Exploring a nanobody interface on a helix-turn-helix protein

The surface our binder covers is the face of a helix and the strand beside it, where aromatic and aliphatic side chains lie among positively charged lysine and arginine. It belongs to a helix-turn-helix type 11 domain-containing protein from unclassified Candidatus Bathyarchaeota.

Here is the target sequence: MSTAKLKKDVLKHLQAKPLSLAELAVVMGLKEKRVFRLLRSLFEGSEIAPLRGPDGARKYRTTTEEEKEAAKKAKEGDEEIDDDEDDEEDE

And here is the starting nanobody: QVQLQESGGGLVQPGGSLRLSCAASGFTISTAAMGWFRQAPGKEREFVAASSWSRGSTNYADSVKGRFTISTDNAKNTVYLQMNSLNSGDTAVYYCAADDLTGGLYPDEDYWSYWGQGTQVTVSS

Modelled complex:
Amino acid sequence: MSTAKLKKDVLKHLQAKPLSLAELAVVMGLKEKRVFRLLRSLFEGSEIAPLRGPDGARKYRTTTEEEKEAAKKAKEGDEEIDDDEDDEEDE
Amino acid sequence: QVQLQESGGGLVQPGGSLRLSCAASGFTISTAAMGWFRQAPGKEREFVAASSWSRGSTNYADSVKGRFTISTDNAKNTVYLQMNSLNSGDTAVYYCAADDLTGGLYPDEDYWSYWGQGTQVTVSS
């Protein structure tokens, strides 16, 4: 299963409702460390954000188009190019 | 750009105390987990301590419990490691680390996205 497909599956689940790392691991049938790497990649790409308000278990949601646009403007002025290992060859 | 800058390392006698600081820029520490790791020559980097934005959430390696205290100053965006009762086994390069994704206090270094350059602590024996 490609990393790109798994990232899309994460977003699909989060569009339905906010979920934590542990909840995503359960619903996707993946190890938590793999879900962590998917979430980190999506977070760095501004595709997800943590829910507001502190609690004992952080949950994630998909970002709005306004949030994505704001992140693009910030990257234009201050971006550091990261190697994203989760974008390995899907072909 | 996220940066972590450690300071406060140095030479100390056994039984002595030292306080390390880690100034963060590019993110707000009150929304992240902050941690300390250390690496002695020829050894793998090991977890020392972590604290999260969640009140009362700390985690310490067994070897430092009761001697080391992690704390934060959100106004200065800085995390500290107070080290007391130091011994030669504490000699290492100490690294500050941050996890702004989960806020978890993981001993596994792979869960930490940002790292400082390290500061040397030497306990003379």

Numbering runs sequentially along each chain, without an antibody scheme. Every structure and every statement about binding here comes from computation, not from experiment.

At the outset, the nanobody's CDR3 loop makes most of the contacts, while its Trp53, in CDR2, rests on target Arg58. Each round mutates the best nanobody so far, which we call the parent.

We begin with Y111G, at a CDR3 tyrosine that lies against target Lys33 and Phe36. Predicted affinity falls steeply. The variant has no reliable placement, and a likely reason is that glycine leaves nothing to cover those side chains.

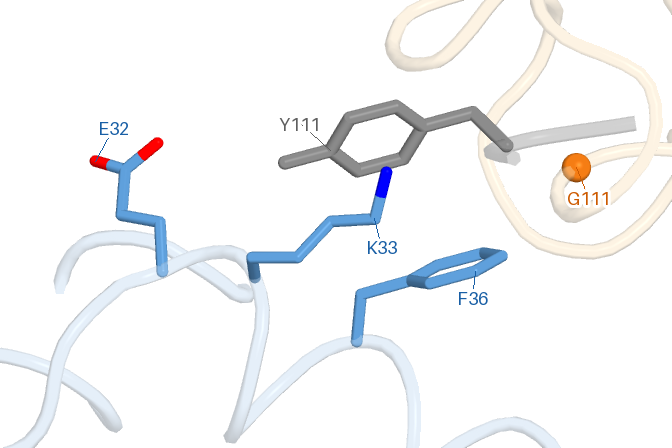
Y111G beside target Glu32, Lys33 and Phe36, with the old side chain gray, the new one orange and target residues blue. In every panel, a dashed line is a polar contact in that particular model; some don't hold up in repeat predictions, and the text doesn't count them.

Round two, T102K, puts lysine in place of a CDR3 threonine touching target Phe36. This is predicted to weaken binding greatly. The new contacts are uncertain, but a positive charge may be unwelcome so near target Arg58.

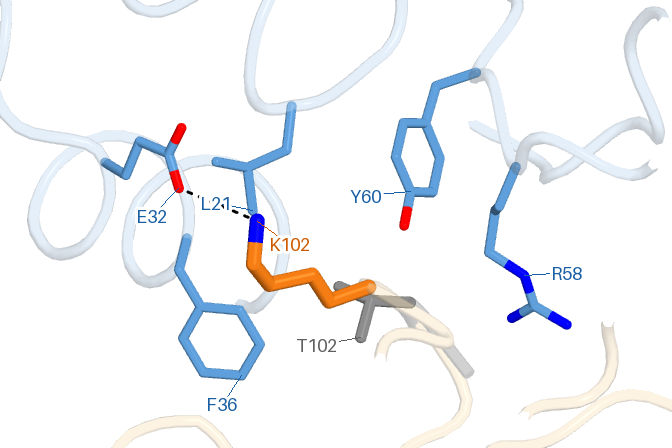
T102K with target Leu21, Glu32, Phe36, Arg58 and Tyr60.

Next come T31D, T102Y and G103W together. The binder's Thr31, in CDR1, and Gly103, in CDR3, only graze target Arg58, while its Thr102 meets target Phe36. The variant is a poorer predicted binder. With no dependable structure, we cannot say which mutation is responsible.

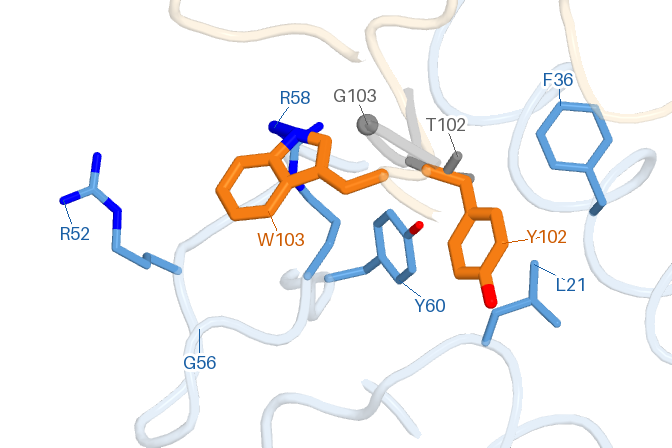
T102Y and G103W near target Leu21, Phe36, Gly56 and Arg58.

Round four combines L101W, G103S and D110L, all in CDR3. Binder Leu101 nestles among target Phe36, Leu39, Arg40, Phe43 and Tyr60, with backbone hydrogen bonds to target Arg58 and Tyr60. The glycine brushes that same Arg58, and the aspartate forms a salt bridge with target Lys33. Predicted binding is much weaker. No clear arrangement emerges, and either crowding the leucine's pocket or losing the charge pair could be the cause.

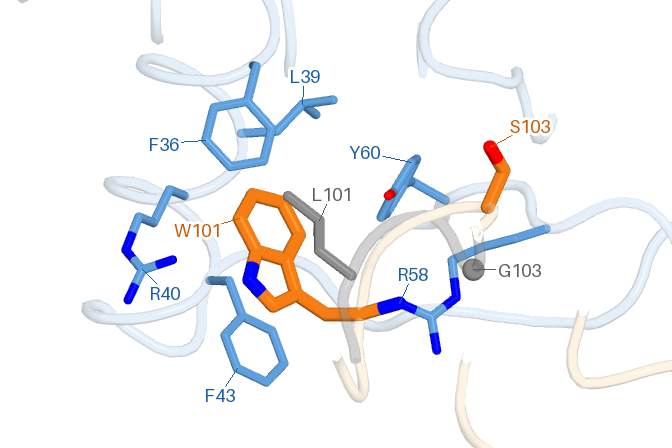
L101W and G103S among target Phe36, Leu39, Phe43, Arg58 and Tyr60.

With Y111E, we return to the tyrosine covering target Lys33 and Phe36. The mutation is predicted to destabilize the complex severely, and its geometry is unresolved. Glutamate could in principle pair with the lysine, but it probably cannot replace a ring against the phenylalanine.

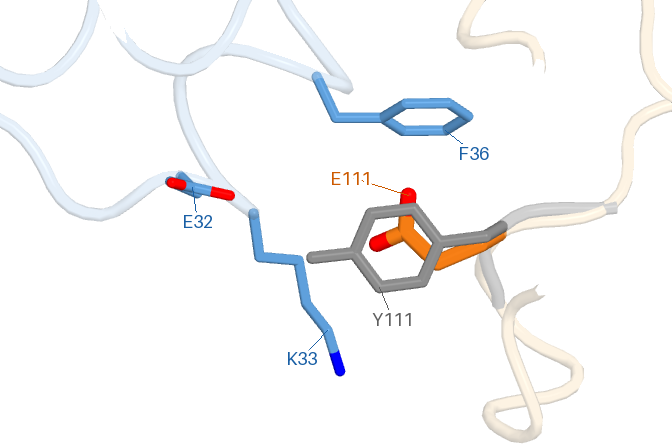
Y111E laid onto the parent's pose, with target Glu32, Lys33 and Phe36.

Round six makes L101S, T102M and Y111S, changing the pocket leucine, the threonine and the tyrosine that gather around target Phe36. The result is a far poorer predicted binder, with no trustworthy placement. Small, polar serines plausibly give up too much hydrophobic contact, though the effects cannot be separated.

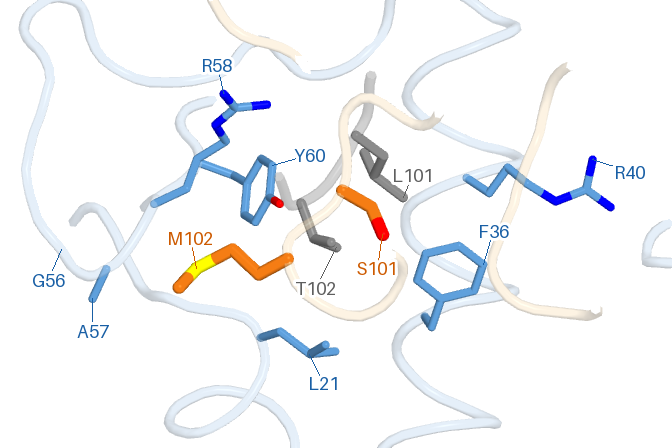
L101S and T102M laid onto the parent's pose, near target Phe36, Arg40, Arg58 and Tyr60.

Now take S54E and S113Y. The first serine, in CDR2, has no lasting contact, and the second, in CDR3, just reaches target Arg40. Predicted affinity rises, and this becomes the parent. Binder Glu54 forms salt bridges with target Arg52 and Arg58, binder Tyr113 lies against target Arg40 and Glu44, and binder Asp99 gains a salt bridge to that Arg40. Both complementary charge and added packing may contribute.

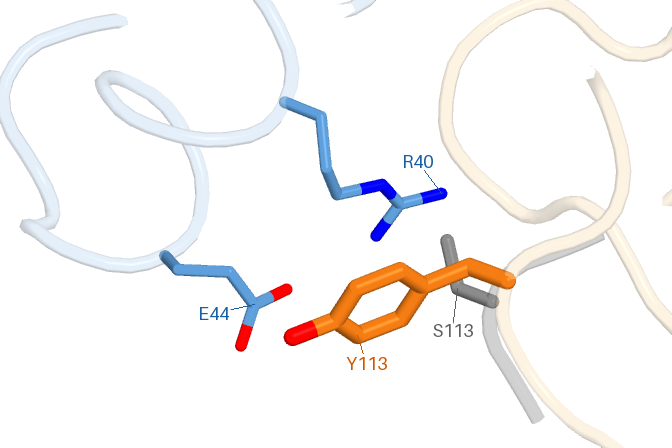
S113Y with target Arg40 and Glu44.

Round eight, G103T, gives a side chain to the glycine skimming target Arg58. It is predicted to strengthen binding, so we carry it forward. The threonine rests on that arginine and hydrogen bonds to the backbone of target Gly56, while binder Glu54 gains a backbone hydrogen bond with target Arg52. A small polar residue seems to fit here, and may also stiffen the loop.

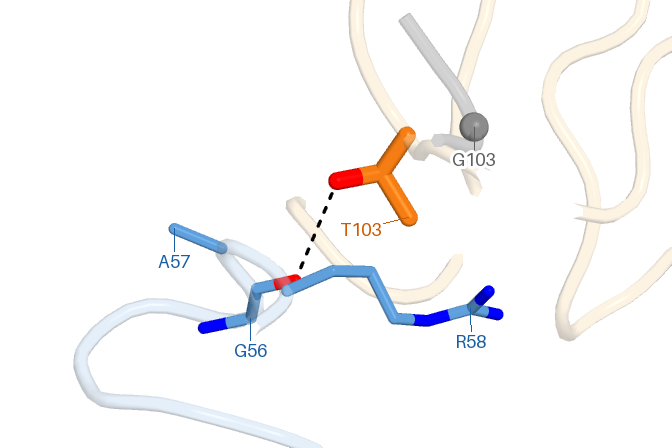
G103T with target Gly56, Ala57 and Arg58.

Then come D100F, L101P and Y113T. In the parent, the CDR3 aspartate pairs with target Arg40, touches target Phe43 and makes a backbone hydrogen bond with target Arg58. The leucine fills its pocket, and the tyrosine contacts target Arg40 and Glu44, hydrogen bonding to the latter. Predicted affinity falls sharply. The new contacts are unclear, but proline restricts the backbone and lacks an amide hydrogen, so loop distortion is one possibility.

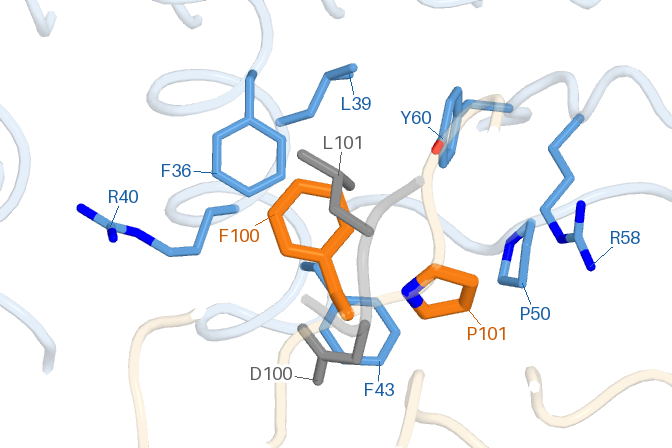
L101P and D100F among target Phe36, Arg40, Phe43, Arg58 and Tyr60.

Round ten brings T102W, Y106H and Y113L. Binder Thr102 touches target Phe36, binder Tyr106, also in CDR3, grazes target Leu21 and Glu32, and binder Tyr113 meets target Arg40 and Glu44. The combination is predicted to stabilize the complex and becomes the parent.

The new tryptophan spans target Leu21 and Phe36, while the histidine makes no steady contact. The new leucine lies on target Arg40 and Phe43, and both it and binder Trp112 make backbone hydrogen bonds with that arginine. In exchange, the binder loses Asp99's salt bridge, Glu54's backbone hydrogen bond and a contact from its Arg55 to target Gly56. Broader hydrophobic coverage may outweigh those losses, but no single mutation can take the credit.

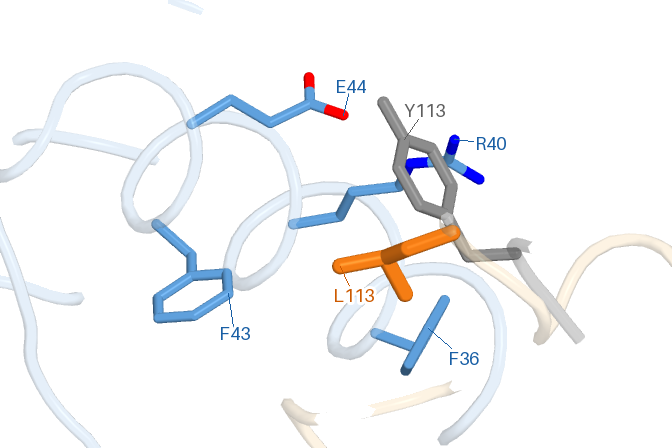
Y113L with target Phe36, Arg40, Phe43 and Glu44.

Next, Y111W and Y114S replace the tyrosine on target Lys33 and Phe36 and another CDR3 tyrosine that lightly touches target Phe43. Predicted binding is far weaker, and the nanobody cannot be placed with confidence. Tryptophan may be too bulky here, or the second tyrosine may support the loop.

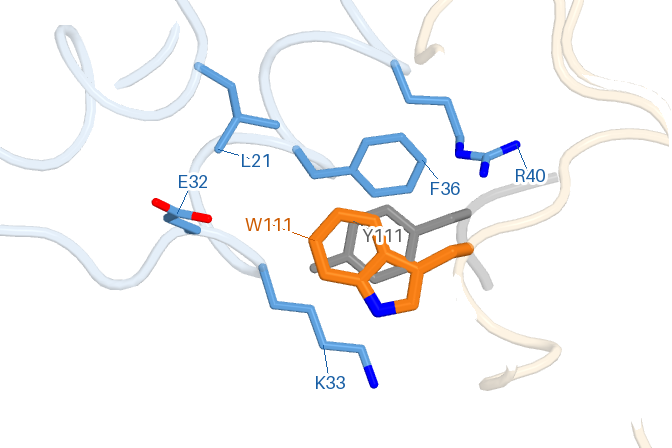
Y111W near target Leu21, Glu32, Lys33, Phe36 and Arg40.

Round twelve is L113E alone, at the leucine against target Arg40 and Phe43. This is predicted to destabilize the complex greatly. We have no reliable view of the glutamate, but despite the nearby arginine, its charge may sit poorly beside target Phe43 and Glu44.

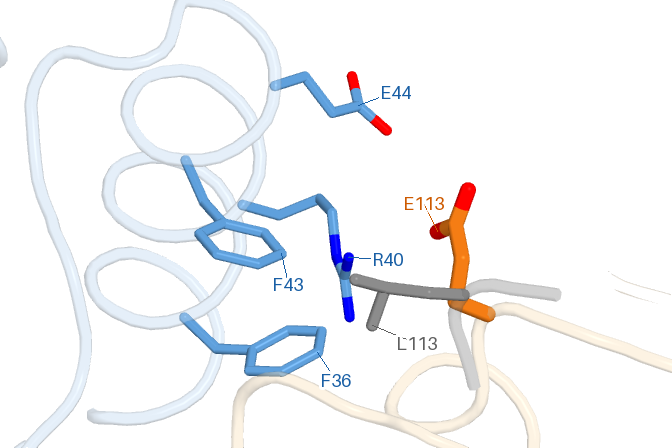
L113E with target Phe36, Arg40, Phe43 and Glu44.

Consider E109S, Y111E and L113W. The CDR3 glutamate has no regular partner, the tyrosine covers target Lys33 and Phe36, and the leucine meets target Arg40 and Phe43. We get a much poorer predicted binder with an uncertain structure. Y111E was already costly alone in an earlier parent, so it could be explanation enough.

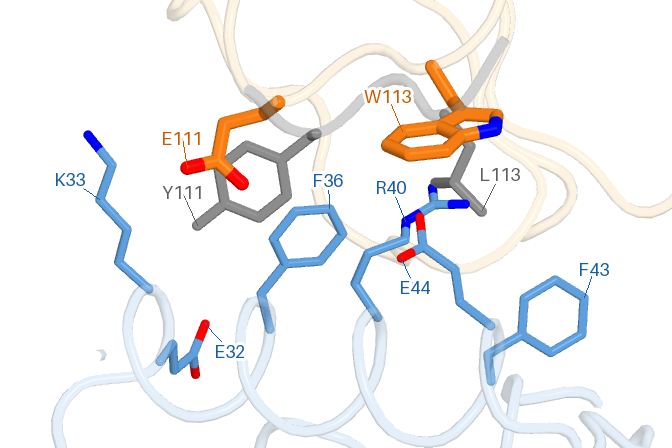
L113W and Y111E with target Lys33, Phe36, Arg40 and Phe43.

Round fourteen tries L101W by itself, in the pocket lined by target Phe36, Leu39, Arg40, Phe43 and Tyr60. Predicted affinity falls a long way. No convincing pose remains, and since tryptophan is also hydrophobic, size or shape is the likely problem.

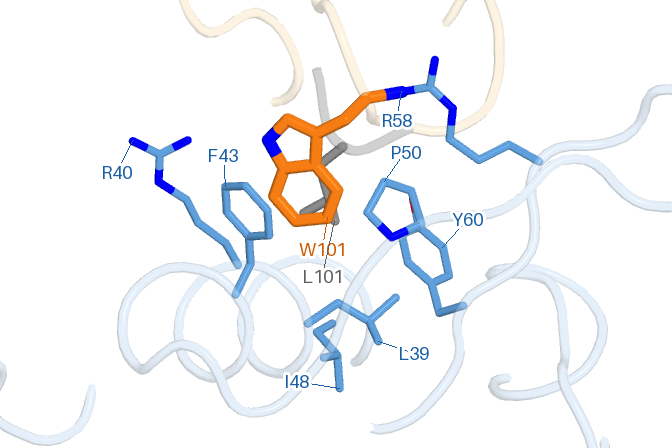
L101W among target Leu39, Phe43, Ile48, Pro50 and Tyr60.

With E54S and W102N, we replace the glutamate paired with target Arg52 and Arg58 and the tryptophan on target Leu21 and Phe36. Together they are predicted to weaken binding markedly. The resulting contacts are in doubt, and lost charge pairing, lost hydrophobic surface or both could be responsible.

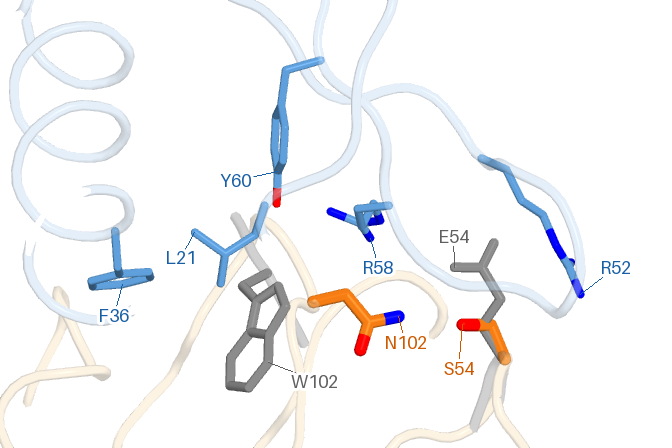
W102N and E54S laid onto the parent's pose, with target Leu21, Phe36, Arg52 and Arg58.

Round sixteen couples L101W, at the pocket leucine, with D108S, at a CDR3 aspartate that forms a salt bridge with target Lys33. Predicted binding is much weaker, without a settled pose. The tryptophan alone could account for this, so we learn little about the aspartate.

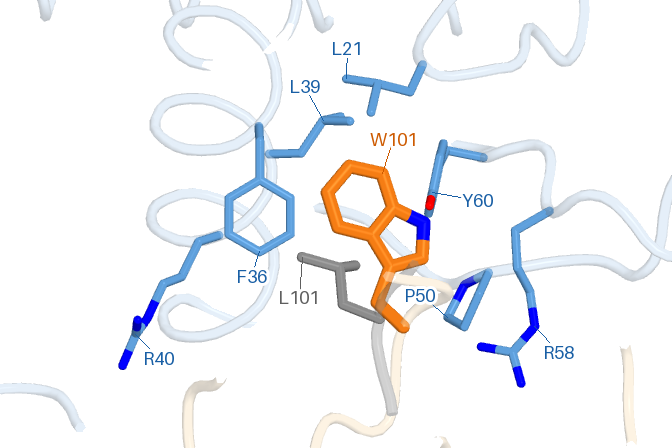
L101W laid onto the parent's pose, near target Phe36, Leu39, Arg40 and Tyr60.

Round seventeen makes W102T, T103G and L113S, restoring the starting residues there. In the parent, the tryptophan covers target Leu21 and Phe36, the threonine now only brushes target Arg58, and the leucine lies on target Arg40 and Phe43. The change is predicted to destabilize the complex substantially.

Binder Thr102 keeps target Phe36 but misses target Leu21, and binder Gly103 grazes target Arg58. Binder Ser113 touches and hydrogen bonds to target Arg40 but misses target Phe43. Elsewhere in the binder, Asp100 regains its salt bridge to target Arg40, Trp112 loses its backbone hydrogen bond, and Asp110 loses its packing against target Lys33. The polar gains apparently cannot make up for the reduced hydrophobic coverage.

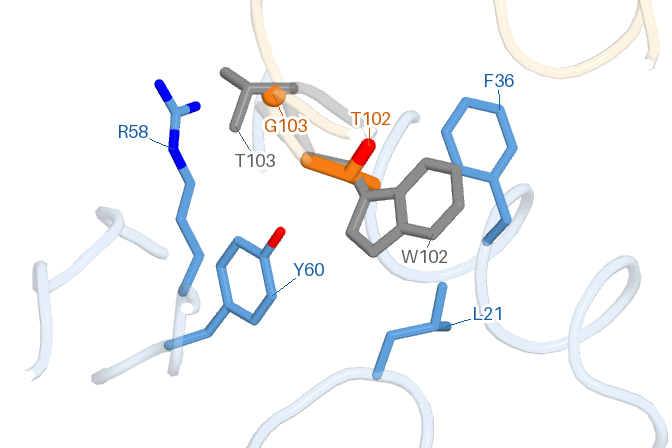
W102T and T103G with target Leu21, Phe36, Arg58 and Tyr60.

The best design is therefore the one from round ten, a far better predicted binder than the start, with a confidently modelled interface. It carries S54E, T102W, G103T, Y106H and S113L.

Here is its sequence: QVQLQESGGGLVQPGGSLRLSCAASGFTISTAAMGWFRQAPGKEREFVAASSWERGSTNYADSVKGRFTISTDNAKNTVYLQMNSLNSGDTAVYYCAADDLWTGLHPDEDYWLYWGQGTQVTVSS

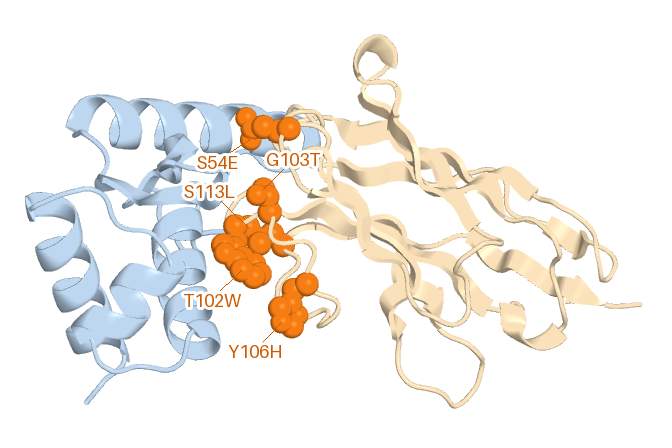
The final complex, with the target pale blue, the binder pale orange and side chains that differ from the start as orange spheres.

So what does this target want from a binder? The predictions favor a hydrophobic CDR3 core: leucine at 101 in the pocket, tyrosine at 111 over target Lys33 and Phe36, and, on evidence from combined mutations, tryptophan at 102 and leucine at 113 reaching target Leu21 and Phe43 respectively. Around that core, they favor threonine over glycine at 103, and designs with acids facing the target's positive charges, as binder Glu54 faces target Arg52 and Arg58, and binder Asp108 and Asp110 face target Lys33. Backbone hydrogen bonds at binder positions 1, 31, 100, 101, 112 and 113 complete the modelled interface.

The predictions argue against tryptophan at 101, lysine at 102, glycine at 111, and glutamate at 111 or 113. On this basic surface, they favor negative charge around the edge and well-fitted hydrophobic side chains over the phenylalanines.